Biochemist: The target is a homocitrate synthase/isopropylmalate synthase family protein from Vulcanisaeta, possibly just one domain: MGMSRRIVVGKHSGKHSIVYVLRYMGIEPRDDIVNAVLKKIKELGDIGVRVSEEDIRRIVMEVITSGGFE

The starting nanobody, numbered sequentially, is: QVQLVESGGGLVQAGGSLRLSCAASGRASNAYAIGWFRQAPGKEREIVGAINRSGDSTYYADSVRGRVTISRDYAQNTVYLQMNSLKPEDTAVYYCAARLVRTTRPLSSDMLYLYWGQGTQVTVSS

Here is the predicted structure of the unmutated complex.
């Protein structure tokens, strides 16, 4: 039994869900961060991977850790 | 590369003092906050205190308030945890960790400390 849930992000775009997650984390939802996260989500979607809210949090942390957002 | 290295741990008698150091390099040298955490055997990791980038705001957990001070040496990219009046219950592995992104979360929150050192052992004998 897997512990993670996979939830399709947003009905119109993933951007609203990314903004929600960023605000929950107290991070300003700057366009550069949102677009970097959205790009990774769309890449996963292109190979058939569904993205959960937990996955969005992990992707946000990955984007921040890889740098370029000072 | 982001790197945080703790040092200064050791064995000390109750009532004694220790100063821990957290040397930061790479992006961590400009971290928005540096936090000190500890984890005793069988316990969850807990925040001990934190300092923001400018050094004008600090946080100390109630369990250590009045006994610890966090300070920074900007030239050496090092954050210190001075611990006084040590008690056996202070025995733990101590970690420093860095926030690399601005956040509205308070210093007391353990959220967004994404880079962690390897830890340094502090043992306080009774």
């Amino acid at each position: 039994m897997g512990m993670s849930r996979r939830i399709v992000v947003g009905k119109h775009s993933g951007k609203h869900s990314i903004v929600y997650v960023l605000r929950y984390m107290g991070i300003e939802p700057r366009d550069d961060i949102v677009n970097a996260v959205l790009k990774k989500i769309k890449e996963l979607g292109d190979i058939g991977v569904r993205v959960s809210e937990e996955d969005i949090r992990r992707i946000v942390m990955e984007v921040i850790t890889s740098g370029g957002f000072e | 590369q982001v790197q945080l290295v703790e040092s200064g741990g050791g064995l000390v008698q109750a009532g004694g003092s220790l100063r821990l150091s957290c040397a930061a390099s790479g992006r961590a040298s400009n971290a928005y906050a540096i936090g000190w955490f500890r984890q005793a055997p069988g316990k969850e990791r807990e925040i001990v205190g934190a300092i923001n980038r400018s050094g004008d705001s600090t946080y100390y957990a109630d369990s250590v308030r009045g006994r610890v001070t966090i300070s920074r040496d900007y030239a050496q990219n090092t954050v210190y945890l001075q611990m006084n009046s040590l008690k056996p219950e202070d025995t733990a592995v101590y970690y420093c960790a860095a926030r690399l992104v601005r956040t509205t979360r308070p210093l007391s929150s353990d959220m967004l400390y994404l880079y962690w050192g390897q830890g340094t052992q502090v043992t306080v004998s009774s």

Structural biologist: Every structure and binding outcome here is computed; none is measured.

Biochemist: Take Y32M+V101A+R102K+L112E. Binder Y32 in CDR1 grazes target E70. In CDR3, V101 rests on target I27 and I64, R102 brushes G26 and I27, and L112 meets M25 and I27. Might this variant bind more poorly?

Structural biologist: Yes, far poorer binding is expected, with no reliable pose. Shrinking V101 and putting a charge against hydrophobic residues are plausible causes, though neither is isolated.

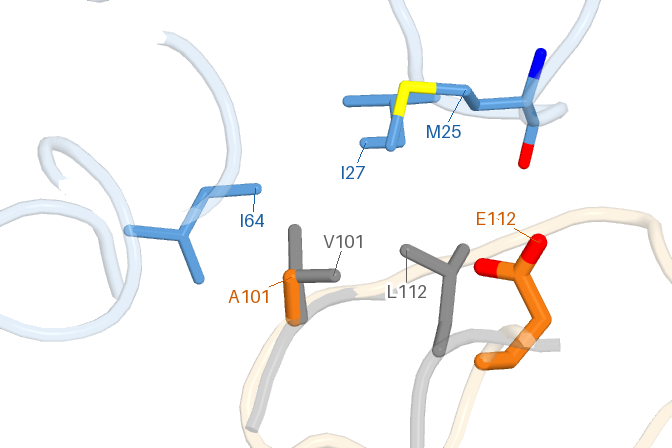
V101A and L112E overlaid on the earlier pose near target M25, I27 and I64, with old side chains gray, new ones orange and target residues blue. In every panel, a dashed line is a polar contact in that particular model; the discussion ignores those that don't recur across predictions.

Biochemist: Evaluate L112V alone, at that contact with target M25 and I27: better, worse or equivalent?

Structural biologist: A better predicted binder, and it becomes the current lead. Valine keeps both contacts, so the shorter side chain may simply fit more comfortably.

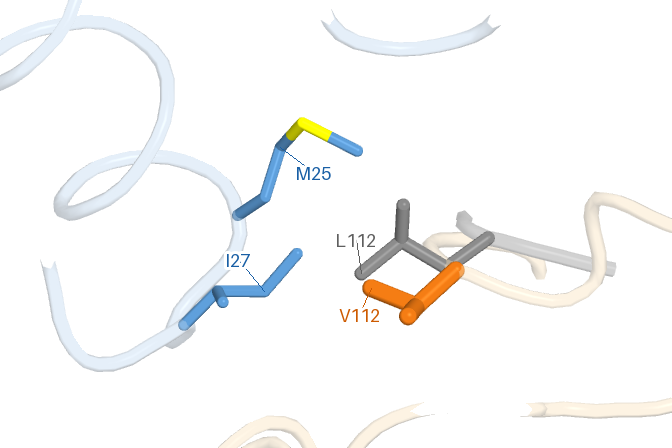
L112V beside target M25 and I27.

Biochemist: Binder R105 in CDR3 hydrogen-bonds to target Y24's backbone. Is binding lower or higher after R105M?

Structural biologist: Predicted lower than the current lead's, with an uncertain pose. Methionine's side chain cannot donate a hydrogen bond, which may be the cost.

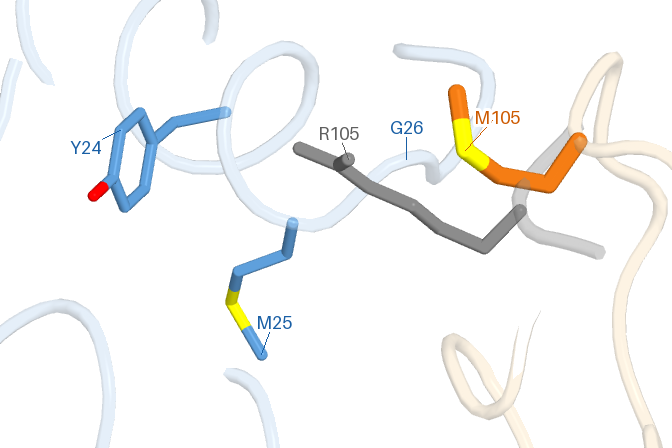
R105M near target Y24, M25 and G26.

Biochemist: Does R105P, at the same link to target Y24, strengthen or weaken the complex?

Structural biologist: It should weaken it greatly, and no convincing pose emerges. Proline has no hydrogen-bond donor at all and may also distort the loop.

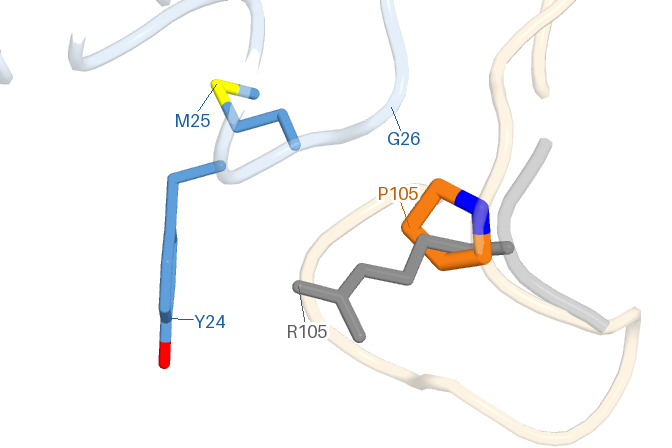
R105P overlaid on the earlier pose near target Y24, M25 and G26.

Biochemist: What's the verdict on R27Y+R105M+L114V+Y115H? Besides R105's bond, binder R27 in CDR1 touches target G68 and hydrogen-bonds to F69's backbone. In CDR3, L114 lies against target M61 and I64, and Y115 skims T65.

Structural biologist: Unfavourable, with much weaker predicted binding and no settled pose. R105M already hurts alone, and shortening L114 may loosen its packing too.

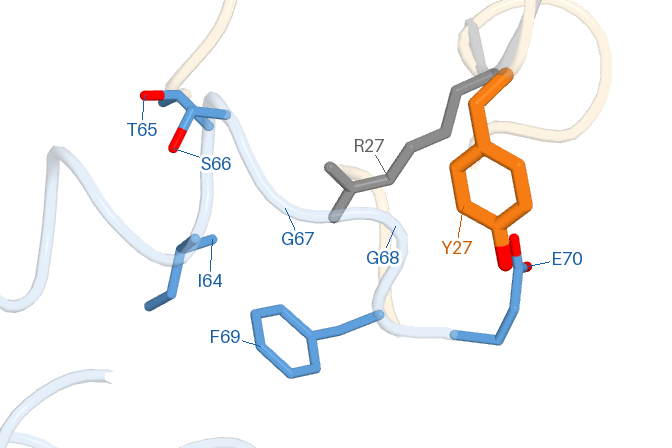
R27Y overlaid on the earlier pose beside target I64 through E70.

Biochemist: Does V101A+R105D improve complementarity? Binder V101 now contacts target I27, I64 and F69, while R105 holds Y24's backbone.

Structural biologist: No, modelled binding worsens sharply, without a dependable pose. Alanine offers less hydrophobic surface, and aspartate cannot donate to a carbonyl; either could be responsible.

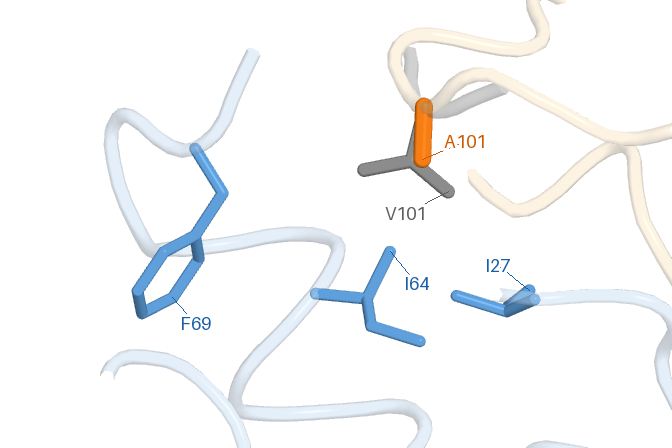
V101A overlaid on the earlier pose near target I27, I64 and F69.

Biochemist: In CDR3, binder T103 hydrogen-bonds to the backbone of target M25 and G26, and T104 pairs backbone to backbone with G26. Might T103R+T104S bind more poorly?

Structural biologist: Yes, far more poorly by prediction, and its placement is unclear. Such close backbone pairing may leave little room for arginine, though the serine could also matter.

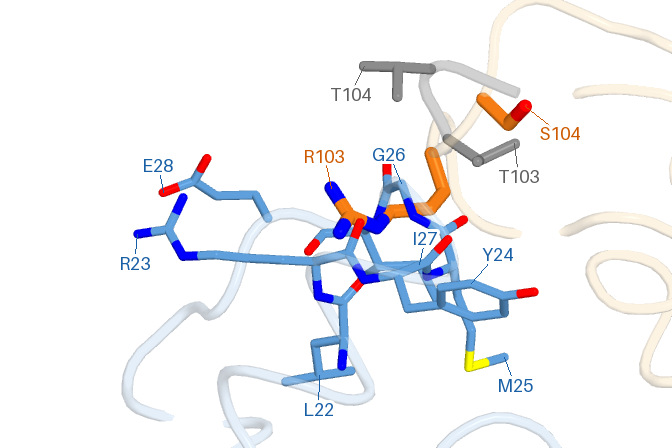
T103R and T104S overlaid on the earlier pose along target L22 through E28.

Biochemist: Evaluate R27Y+V101L. Binder R27 engages target G68 and F69, and V101 sits against I27, I64 and F69.

Structural biologist: A much worse predicted binder, lacking a trustworthy pose. Tyrosine may forfeit arginine's hydrogen bond, or leucine's different branching may suit the patch poorly.

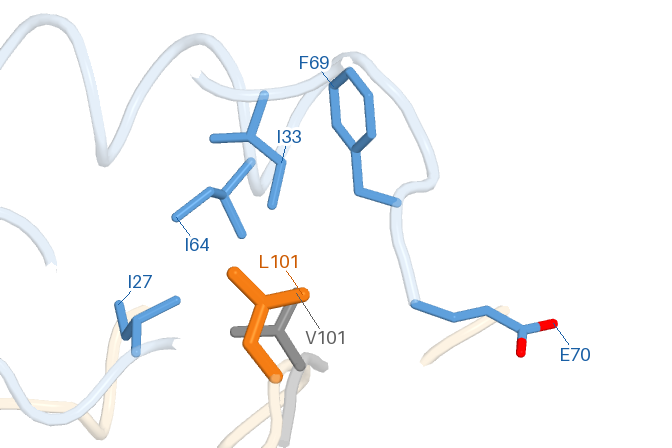
V101L among target I27, I33, I64, F69 and E70.

Biochemist: Binder V112 nestles against target M25 and I27. Is binding lower or higher after V112I?

Structural biologist: Far lower in the prediction, with no reliable pose. That is surprising for one added carbon, since leucine is tolerated. Shape may matter, but the contacts don't explain it.

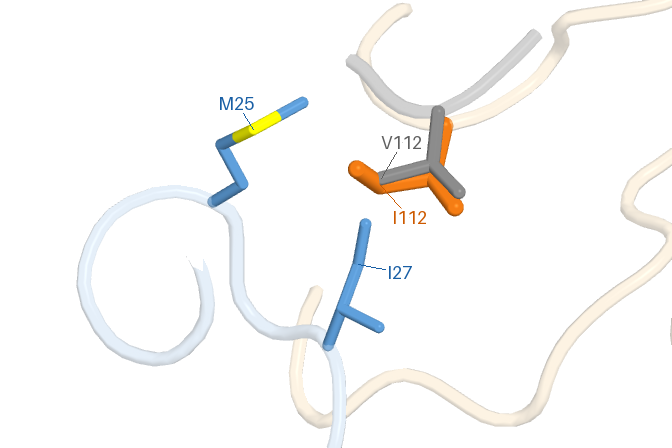
V112I beside target M25 and I27.

Biochemist: Binder Y32 leans on target E70, and Y115 only grazes T65. Does Y32K+Y115H strengthen or weaken the complex?

Structural biologist: It should strengthen it, and both substitutions join the current lead. Binder K32 forms a salt bridge with target E70, H115 packs against T65 and hydrogen-bonds to its backbone, and V101 now reaches E70. Charge pairing and the new hydrogen bond could both contribute.

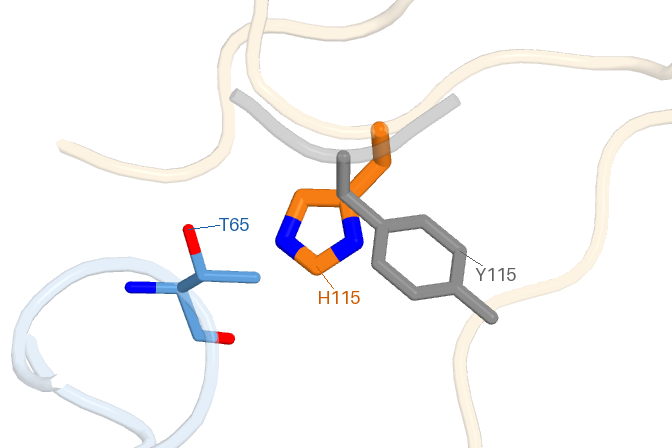
Y115H beside target T65.

Biochemist: What about R27K+L100P+R102K+L114R? Binder R27 now brushes target T65, G68 and F69. In CDR3, L100 skims target F69 and E70, R102 shares a backbone hydrogen bond with E70, and L114 covers M61 and I64.

Structural biologist: Unfavourable: computed binding falls steeply and the pose is unresolved. Arginine brings charge onto a hydrophobic patch and proline may bend the loop, but the substitutions can't be separated.

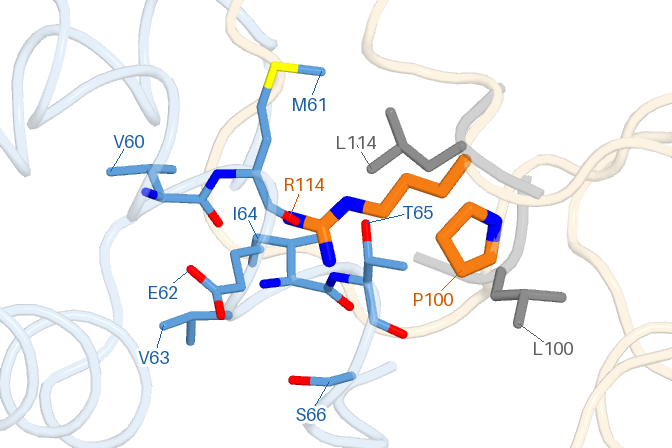
L114R and L100P overlaid on the earlier pose near target V60 through S66.

Biochemist: In the current lead, binder V112 packs against target M25. Does V112F improve complementarity?

Structural biologist: No, predicted binding worsens greatly, although the ring reaches target M25, I27 and M61. Binder R27 takes over the salt bridge to target E70 from K32, while binder V101 loses target I27 and binder M111 loses target Y24. The bulk seems to displace neighbouring contacts.

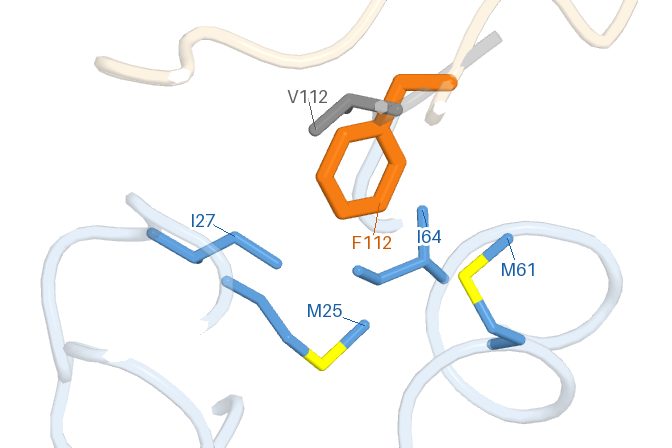
V112F among target M25, I27, M61 and I64.

Biochemist: Might R105N+V112M bind more poorly? It alters the binder's bond to target Y24 and its contact with M25.

Structural biologist: Yes, much poorer binding is expected, with no clear pose. Asparagine may be too short to reach the backbone, or methionine too long for the space.

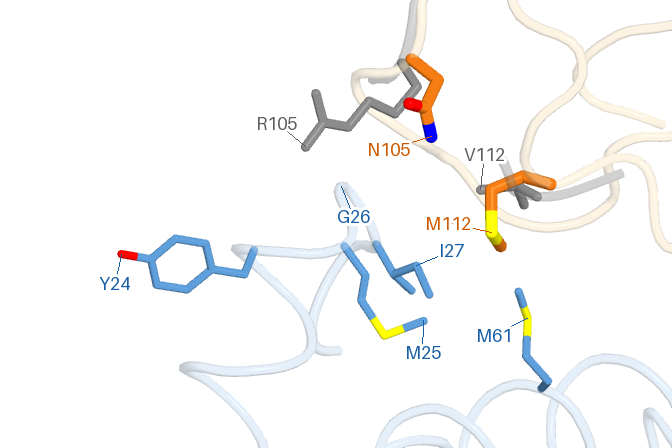
V112M and R105N near target Y24, M25, G26, I27 and M61.

Biochemist: Evaluate R27H+L100K+V101I+R105Q. Binder R27 and L100 lightly touch the target's C-terminal end, V101 contacts target I27, I64 and E70, and R105 bonds to Y24's backbone.

Structural biologist: A better predicted binder, so all four enter the current lead. Binder Q105 keeps the Y24 bond and adds packing against target M25. I101 retains valine's partners, K100 settles on target G68, and H27 grazes E70, though H115 loses its hydrogen bond. Fuller packing around a preserved Y24 bond may explain the gain, but no single substitution can claim it.

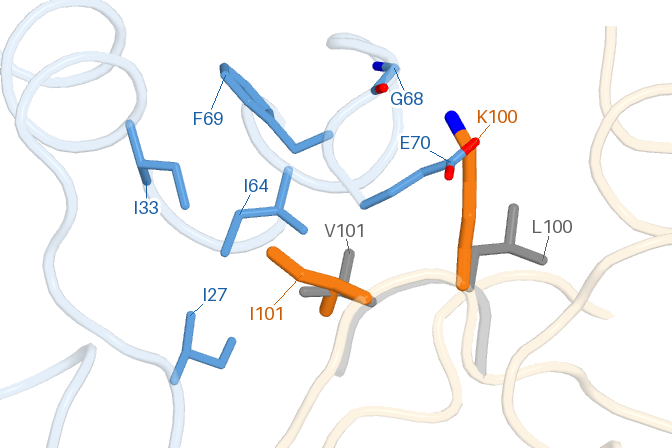
V101I and L100K near target I27, I33, I64, G68, F69 and E70.

Biochemist: Binder V112 still rests on target M25. Is binding lower or higher after V112A?

Structural biologist: Far lower, as modelled. Alanine hardly reaches M25. Binder L114 picks up that contact, and K100 trades target G68 for a salt bridge with E70, but these apparently cannot offset an underfilled site.

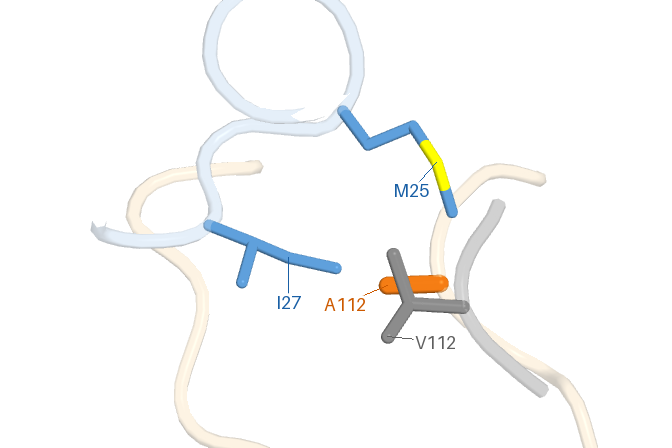
V112A beside target M25 and I27.

Biochemist: Does N30H+K100G+T104V+M111N strengthen or weaken the complex? Binder N30 in CDR1 has no stable contact. K100 touches target G68, T104 pairs with G26's backbone, and M111 in CDR3 lies on Y24 and M25.

Structural biologist: It should weaken it greatly, leaving no credible pose. Polar asparagine may replace methionine's packing poorly, and glycine may loosen the loop, though the blame is unassigned.

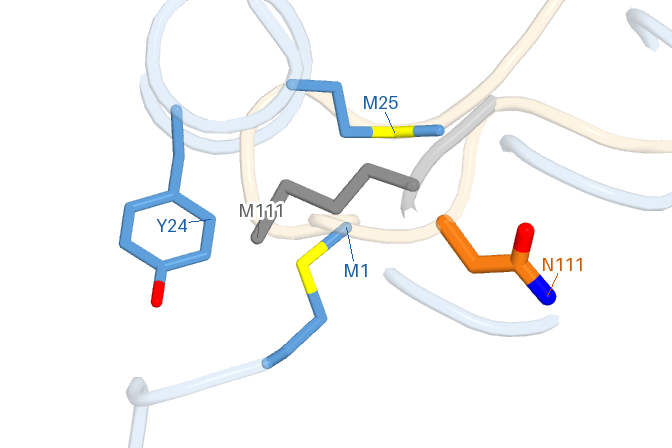
M111N overlaid on the earlier pose near target M1, Y24 and M25.

Biochemist: What's the verdict on N30D+K100V+I101V+R102H? Binder N30 lacks a steady partner, K100 meets target G68, I101 contacts I27, I64 and E70, and R102 brushes G26, I27 and E70.

Structural biologist: Unfavourable, with far weaker predicted binding. Binder D30 and H102 leave contacts unchanged, V100 only skims target I64 and F69, and V101 swaps E70 for F69 while keeping I27 and I64. A poorer fit to the target's acidic end is possible, but the contacts hardly explain so large a drop.

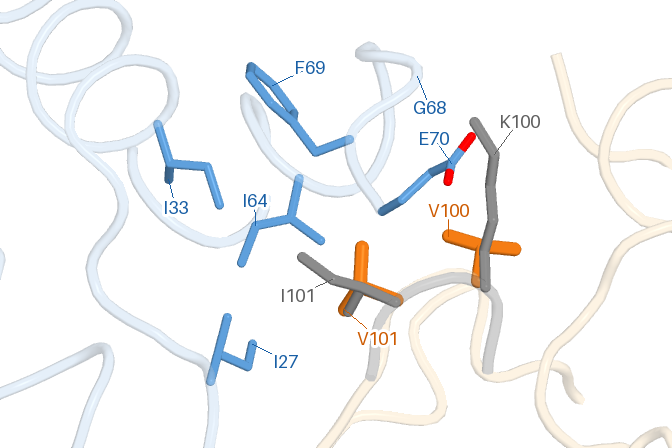
I101V and K100V near target I27, I33, I64, G68, F69 and E70.

Biochemist: Which design is best overall?

Structural biologist: The one carrying R27H+Y32K+L100K+V101I+R105Q+L112V+Y115H. It is predicted to bind far better than the start, with moderate confidence in its interface: QVQLVESGGGLVQAGGSLRLSCAASGHASNAKAIGWFRQAPGKEREIVGAINRSGDSTYYADSVRGRVTISRDYAQNTVYLQMNSLKPEDTAVYYCAARKIRTTQPLSSDMVYLHWGQGTQVTVSS

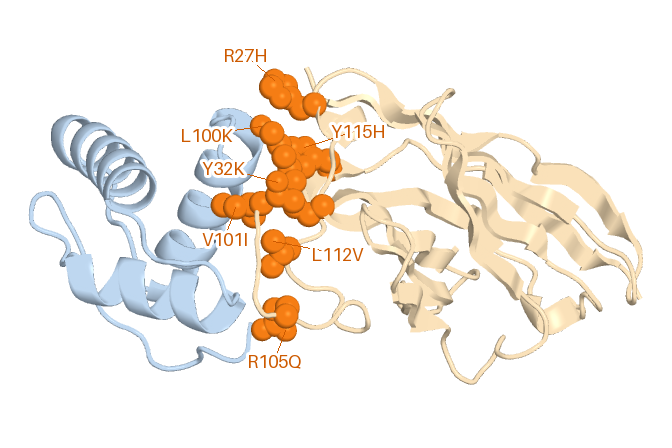
The whole final complex, with the target pale blue, the binder pale orange and side chains that differ from the start as orange spheres.

Biochemist: What does this target want from a binder?

Structural biologist: The predictions favor a CDR3 that combines backbone hydrogen bonds with closely fitted hydrophobic packing. Binder T103 and T104 pair with the backbone around target M25 and G26, and position 105 seems to need a long hydrogen-bond donor, glutamine or arginine, for Y24.

For packing, they favor binder isoleucine or valine at 101 against target I27 and I64, M111 on Y24 and M25, L114 on M61 and I64, and especially valine at 112 on M25. Lysines at 32 and 100 near the target's acidic end, and H115 on T65, appear helpful, though only in combinations.

The clearest things to avoid are alanine, isoleucine or phenylalanine at 112, and methionine or proline at 105. Charges on the hydrophobic patches also look risky, and extra contacts need not mean better predicted binding.